# Designing a minibinder for dynein light chain

The target is dynein light chain from Panagrolaimomorpha.

Target sequence: MENKNVAAGADSDAQDTSKSRKVSIKASEMSVEMMEKAVLLADEAMQKYNDDGDIAQHIKNGFDLMCPPWHCVVGRKFSSLITHEHGYFLYFFIGKLACVLFKARD

Starting binder sequence: MKPKALFFKISDGHYYVNVNGNEKIAKEIKKVLKGYEVEIEKSPKYANIDIDYDKDGKPLTKKQAKEVKEKAKEIIKKLQ

Structure prediction before any mutation:
């Protein structure tokens, strides 16, 4: 059985462009469909909320509709080391916002 | 991580194709998709490729975005 400790973090580039919602997948164990869902939930949340905690809650709520519980970290300056269940990890940026979505082991 | 092509309609209303790949895939995408504005961000182990405008700076139509995604999938398959 293989568990992974994965470092994930954020340190935003101060440069803004007209394409501020650029998506960058940094690490994934998820299907294309699940990655697309996570990005769309993040984009939707950024339209509704300014607070990164509210954005994380929105993504988590969407994913908890299937196979709960999920954990979501959203931020612009942080470091983390995450132990996650194999197959249940996604780390991506949307604009300068870093998002980490995973399931922890039971 | 295995290379993949993703398709979204994001909040500003235009269609967006993102490819998580490598330098080989990025070069072939640029060669095949000359009618589009191809943005590439490289790192030591991957290339992040974004296409959401055509060569004239116009946002992709839905039809164009689907075609771009399918061509990217074909390139990924060929080069894997």
């Amino acid at each position: 059985m293989e568990n992974k400790n994965v470092a994930a973090g954020a340190d935003s580039d101060a440069q803004d462009t007209s394409k501020s919602r650029k998506v960058s997948i940094k690490a994934s164990e998820m299907s294309v469909e699940m990655m697309e869902k996570a990005v769309l939930l993040a984009d939707e949340a950024m339209q509704k909320y300014n607070d990164d905690g509210d954005i994380a809650q929105h993504i988590k709520n969407g994913f908890d509709l299937m196979c709960p519980p999920w954990h979501c970290v959203v931020g612009r300056k942080f470091s983390s080391l995450i132990t996650h269940e194999h197959g249940y990890f996604l780390y991506f940026f949307i604009g300068k916002l870093a998002c980490v979505l995973f399931k922890a082991r039971d | 991580m295995k290379p993949k092509a993703l398709f979204f309609k994001i909040s500003d209303g235009h269609y967006y194709v993102n490819v998580n790949g490598n330098e080989k895939i990025a070069k072939e995408i640029k060669k095949v998709l000359k009618g589009y504005e191809v943005e590439i961000e490289k790192s030591p182990k991957y290339a992040n490729i974004d296409i959401d405008y055509d060569k004239d700076g116009k946002p992709l139509t839905k039809k164009q975005a689907k075609e771009v995604k399918e061509k990217a999938k074909e390139i990924i398959k060929k080069l894997q």

All structures and binding effects here are predicted by computation, not measured in a laboratory.

## Strands facing target E36 and V23

Q: In trial 1, does F7P cost any predicted binding relative to the parent, the best design so far?

A: Yes, a great deal. Binder F7, in strand 1, hydrogen-bonds through its backbone to target E36, and with proline the binder cannot be placed reliably. Proline lacks a backbone NH and fits strands poorly, which probably costs both the bond and the strand's shape. The parent stays.

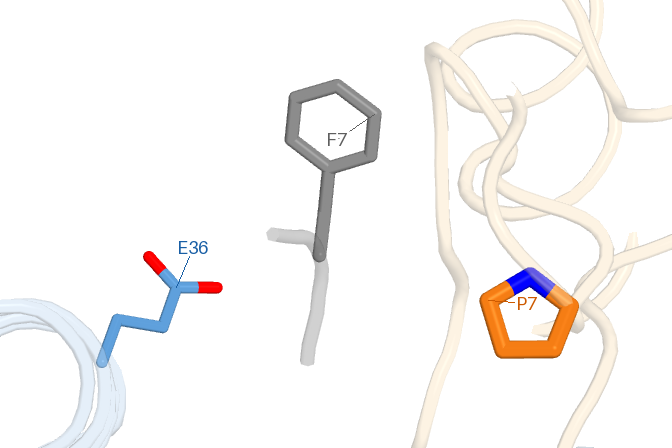
F7P overlaid on the parent's pose near target E36, with the old side chain gray, the new one orange and target residues blue. The close-ups each come from a single predicted structure, whose polar contacts are dashed; a bond that most other predictions lack is treated as absent in the text.

Q: Is predicted binding worse or better with Y16K in trial 2?

A: Far worse. Binder Y16, in strand 2, rests against target V23 and hydrogen-bonds to its backbone. The lysine variant has no dependable pose. A flexible, positive chain is presumably a poor substitute for a hydroxyl-bearing ring, especially near target R21 and K22. The change is dropped.

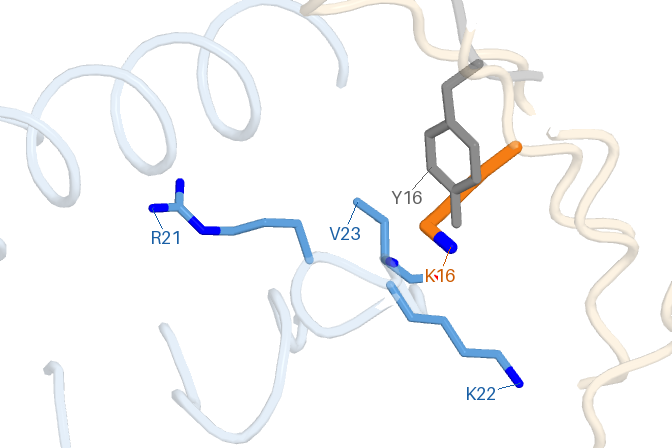
Y16K overlaid on the parent's pose, with target R21, K22 and V23.

Q: Does D50N, in trial 3, favour or disfavour modelled binding?

A: It favours binding. Binder D50, in strand 4, only grazes target K22 and V23, whereas N50 hydrogen-bonds to the V23 backbone. The likely reason is that an amide can donate to a backbone carbonyl and a carboxylate cannot. Hydrogen bonds also appear from binder E41 to target S24, binder N48 to the target I25 backbone, and binder D52 to target S20. This variant becomes the parent.

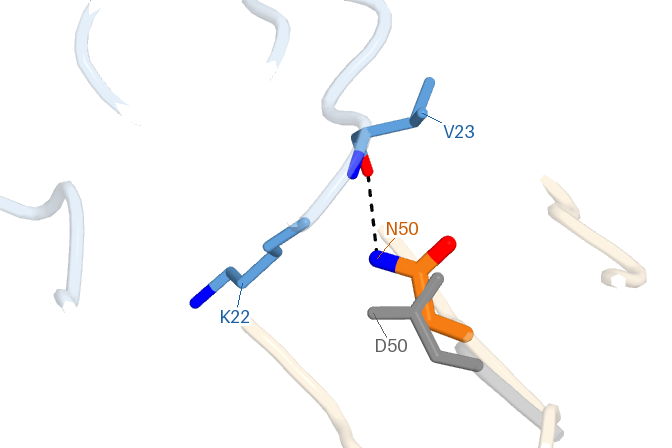
D50N beside target K22 and V23.

Q: Is the L6M variant of trial 4 predicted to be a poorer binder than the parent?

A: Yes, a poorer binder. Binder L6, in strand 1, lies against target M35 and E36. Methionine keeps these contacts and reaches target I25, but binder F8 shifts from target V23 to E36. Perhaps the longer, more flexible chain unsettles the neighbouring packing. L6 is retained.

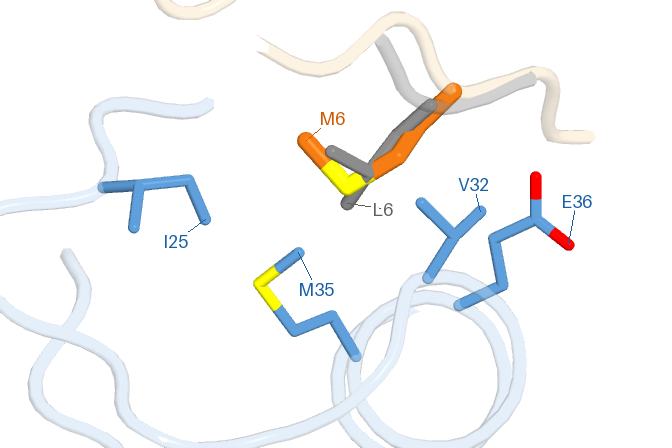
L6M among target I25, V32, M35 and E36.

Q: In trial 5, does F8L cost anything in predicted binding?

A: No, binding roughly holds. Binder F8, in strand 1, covers target V23 and V39, while leucine keeps V39 and trades V23 for E36. An aliphatic side chain seems to serve this greasy patch about as well as a ring. With no gain, the parent stays.

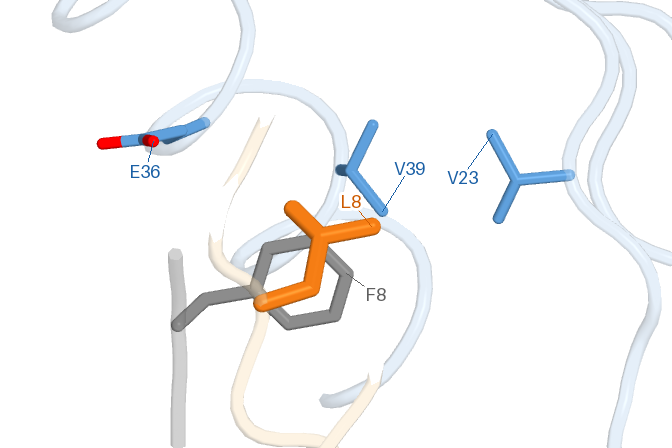
F8L with target V23, E36 and V39.

## Loops and strands along the binding face

Q: Is computed binding worse or better with D12N in trial 6?

A: Neither; it is about the same. Binder loop residue D12 brushes target K19 and S20, and asparagine brushes only S20. Binder Y46 loses its hydrogen bond to target K26 at no evident cost. The charge at position 12 appears dispensable, but the change is not kept.

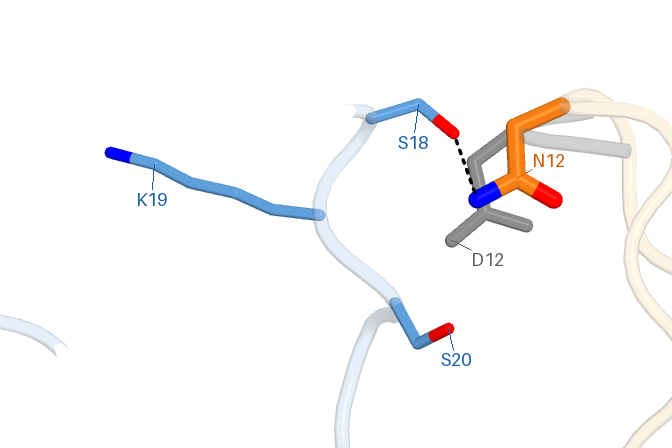
D12N near target S18, K19 and S20, with the parent laid onto the new pose.

Q: Does N48Q, in trial 7, favour or disfavour predicted binding?

A: It disfavours binding. Binder N48, in strand 4, hydrogen-bonds to target S24 and to the backbone of V23 and I25. Glutamine lies against S24 and I25 but keeps only the I25 bond, and binder E41 also loses its bond to target S24. The extra methylene probably carries the amide past its partners. N48 stays.

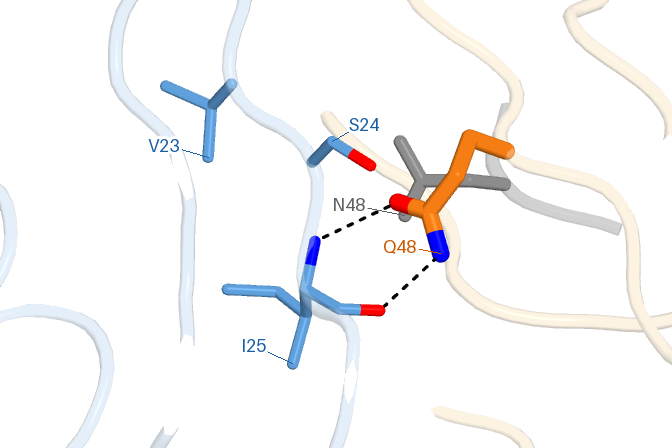
N48Q beside target V23, S24 and I25.

Q: Is the M1F variant of trial 8 expected to bind more poorly than the parent?

A: Yes, more poorly. M1, at the binder's tip, nestles against target I25, A27 and S28, while phenylalanine finds no lasting contact. Binder I10 gains contact with target R21, and binder Y46 switches its bond to the target K26 backbone, but these do not compensate. A rigid ring may be unable to settle where methionine bends to fit. The change is dropped.

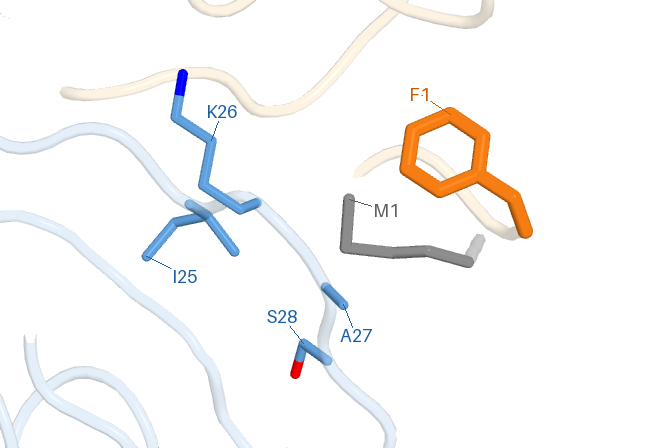
M1F near target I25, K26, A27 and S28.

Q: In trial 9, does A5P cost any modelled binding?

A: Yes, the loss is large. Binder A5 has only glancing contact with target V32 and E36, yet the proline variant cannot be positioned with confidence. As at position 7, proline probably distorts strand 1, which presents L6 and F8 to the target. The parent stays.

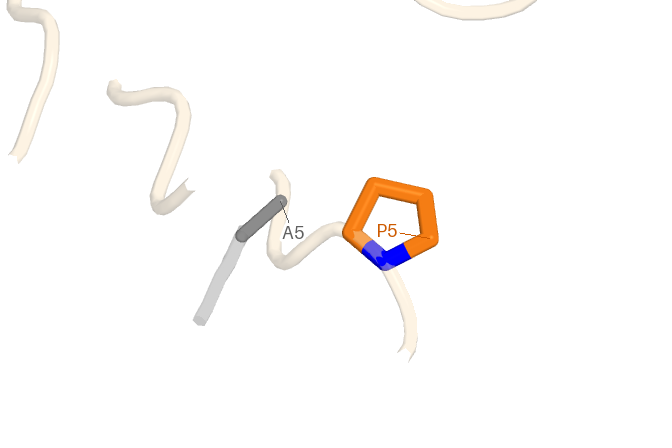
A5P, with no target residue close enough to be drawn.

Q: Is predicted binding worse or better with Y16Q in trial 10?

A: Worse. In this parent, binder Y16 only skims target S20 and R21. Glutamine hydrogen-bonds to S20 and the R21 backbone, and binder F8 gains contact with target E36. However, binder S11 loses its bonds to target D43 and its contact with Q47. Tyrosine may help position that neighbouring loop, so new local bonds need not mean a better interface. Y16 is retained.

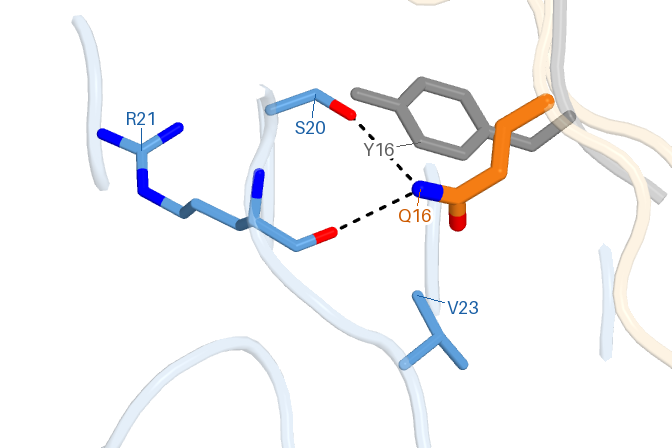
Y16Q with target S20, R21 and V23.

Q: Does D12L, in trial 11, favour or disfavour computed binding?

A: It strongly disfavours binding. Binder D12 makes only light contact with target K19 and S20, yet leucine leaves no trustworthy pose. The lost contacts do not explain this. Since asparagine is tolerated, the loop may need a small polar residue to hold its turn. The change is dropped.

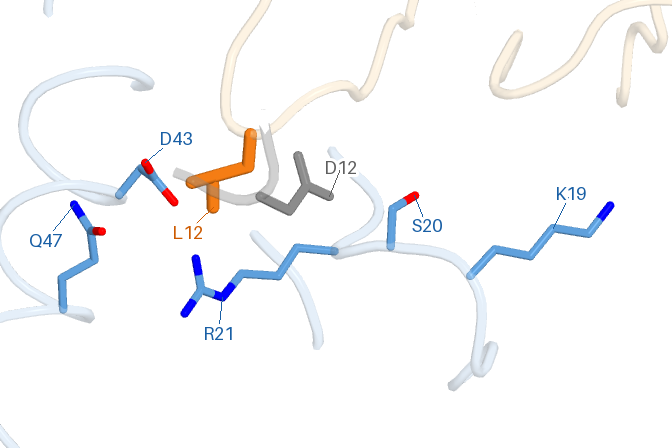
D12L overlaid on the parent's pose, with target K19, S20, R21, D43 and Q47.

## Polar contacts along the target's strand

Q: Is the E41K variant of trial 12 predicted to be a poorer binder than the parent?

A: Yes, it is poorer. Binder E41, in strand 3, forms a salt bridge with target K26 and a hydrogen bond with S24, despite sitting near the acidic target D11 and D13. Lysine loses both bonds and puts a positive charge beside K26, which also loses its bond to binder Y46. A new salt bridge from binder D52 to target K22 does not make up for this. Pairing with K26 seems to outweigh the acidic neighbours, and E41 stays.

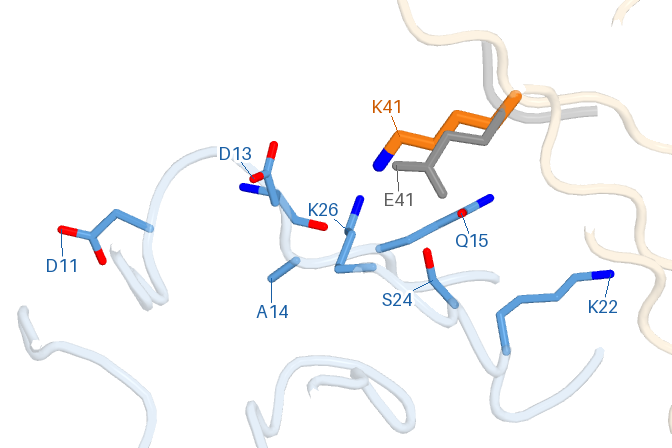
E41K with target D11, D13, K22, S24 and K26 among the residues drawn.

Q: In trial 13, does N18E cost any predicted binding?

A: Yes, a large amount. Binder N18, in strand 2, hydrogen-bonds to the target V23 backbone, and the glutamate variant has no reliable placement. This echoes position 50: a carboxylate probably cannot replace an amide donor against this strand, and glutamate is longer as well. The parent stays.

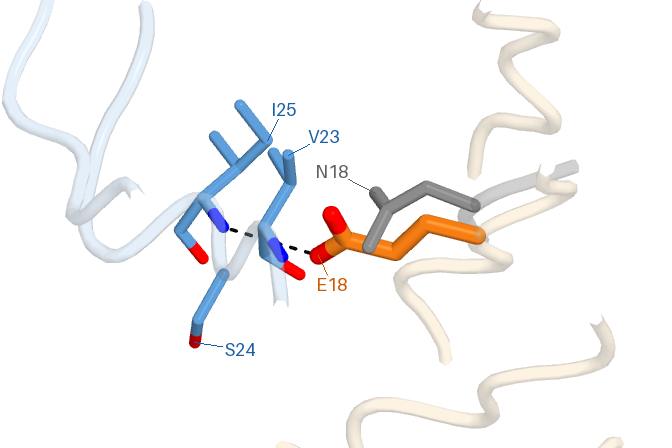
N18E beside target V23, S24 and I25.

## Around target R21

Q: Is modelled binding worse or better with I10L in trial 14?

A: Far better. Binder I10, in strand 1, scarcely reaches target D43, whereas leucine sits against both R21 and D43. Moving the branch one carbon outward probably lets it meet the aliphatic parts of these charged residues. Binder E39 and D52 also gain salt bridges to target K19, with E39 lying against it and D52 giving up its bond to target S20. This variant becomes the parent.

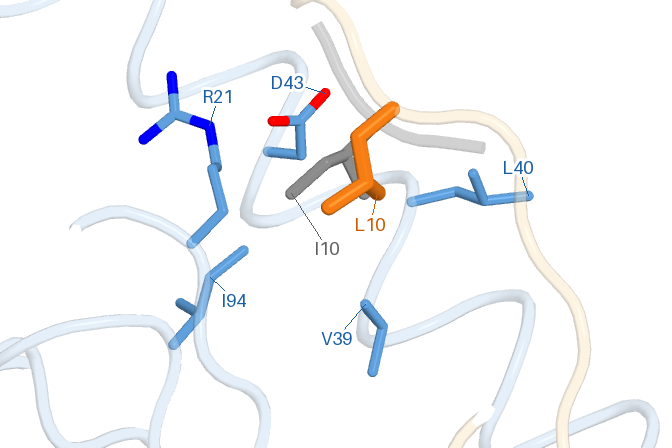
I10L among target R21, V39, L40, D43 and I94.

Q: Does Y16F, in trial 15, favour or disfavour predicted binding?

A: It greatly disfavours binding. Binder Y16 now leans on target R21, while phenylalanine contacts V23 instead. Binder N18 also gains contact with target V23, binder F8 loses it, and the salt bridge from binder D52 to target K19 disappears. The hydroxyl has no steady hydrogen bond to the target in this parent, so its role is uncertain. Taken with lysine and glutamine, the result suggests that ring and hydroxyl are needed together. Y16 stays.

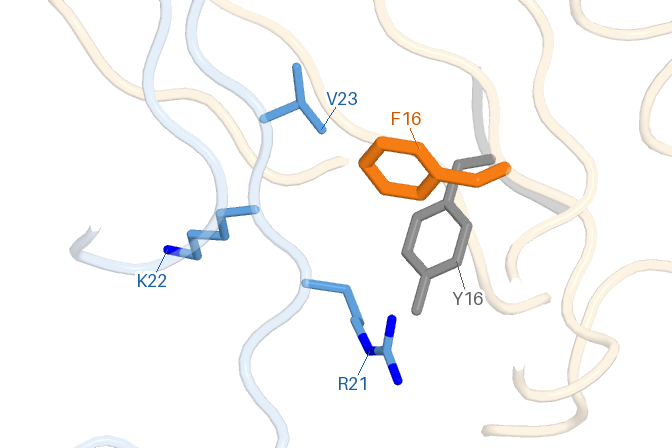
Y16F with target R21, K22 and V23.

## Binder helix 2 and strand 1

Q: Is the A72S variant of trial 16 expected to be a poorer binder than the parent?

A: No, it is about equivalent. Neither alanine nor serine at this position in binder helix 2 makes lasting contact with the target, which probably explains the indifference. Binder E39 loses its packing against target K19 without a clear penalty. The change is not adopted.

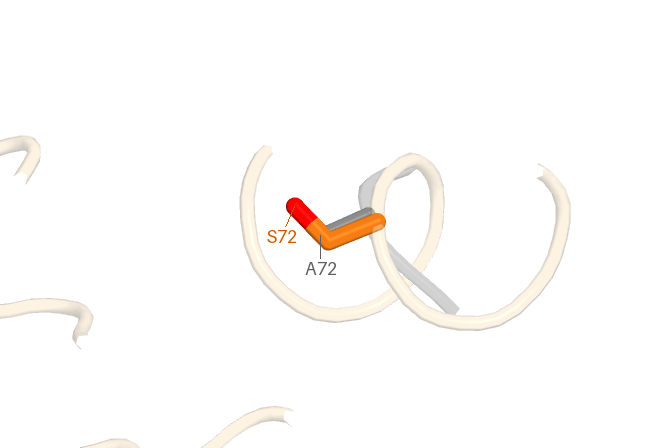
A72S, with no target residue near enough to be shown.

Q: In trial 17, does F8L cost any predicted binding in the present parent?

A: No, binding again holds about level. Binder F8 contacts target V23, V39 and L40, and leucine keeps the latter two while exchanging V23 for E36. Binder K4 gains contact with target S31, and binder N18 with target V23. Either hydrophobic side chain appears adequate, and F8 stays.

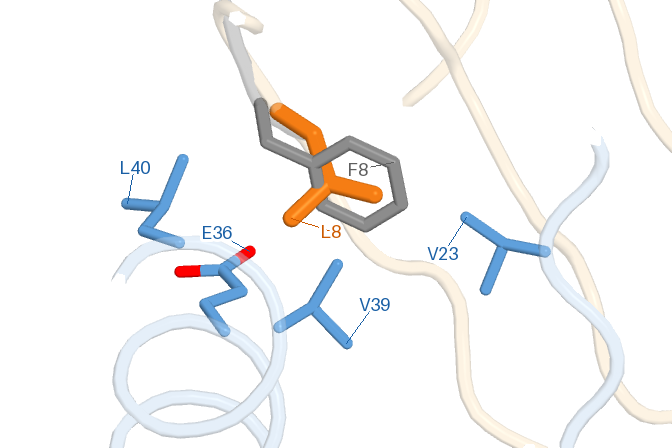
F8L with target V23, E36, V39 and L40.

## The whole interface

The best design carries D50N and I10L. It is predicted to bind far better than the start, with a confidently modelled interface.

Final binder sequence: MKPKALFFKLSDGHYYVNVNGNEKIAKEIKKVLKGYEVEIEKSPKYANINIDYDKDGKPLTKKQAKEVKEKAKEIIKKLQ

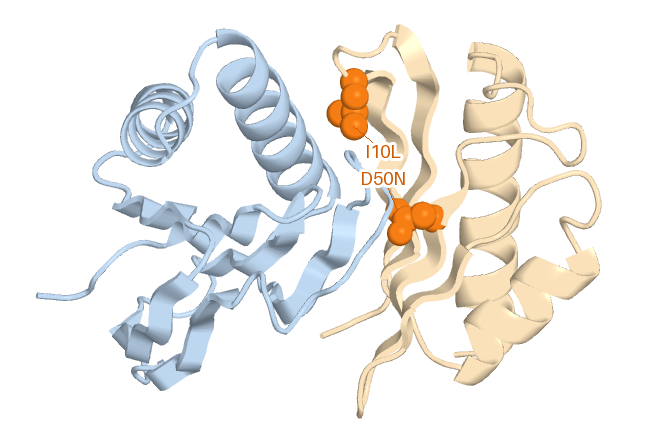
The final complex, with the target pale blue, the binder pale orange and the side chains that differ from the start as orange spheres.

Along the target's helix, the predictions favour a regular binder strand 1 with well-fitted hydrophobic side chains: leucine at 6 against target M35 and E36, phenylalanine or leucine at 8 against V39 and L40, and leucine at 10 against R21 and D43. Binder S11 and K69 add polar contacts to this helix, though neither is varied here.

Along the target's V23 to I25 strand, they favour short amides, with asparagine at binder positions 18, 48 and 50. Acidic residues belong opposite the target's lysines, with binder E41 at target K26 and binder E39 and D52 at target K19. Methionine is preferred at binder position 1, tyrosine at 16 and a small polar residue at 12.

The predictions argue against proline in strand 1, acids facing the target V23 backbone, a positive charge beside target K26 and leucine at binder position 12. They also disfavour phenylalanine at 1, longer side chains at 6 and 48, and every tested replacement for Y16.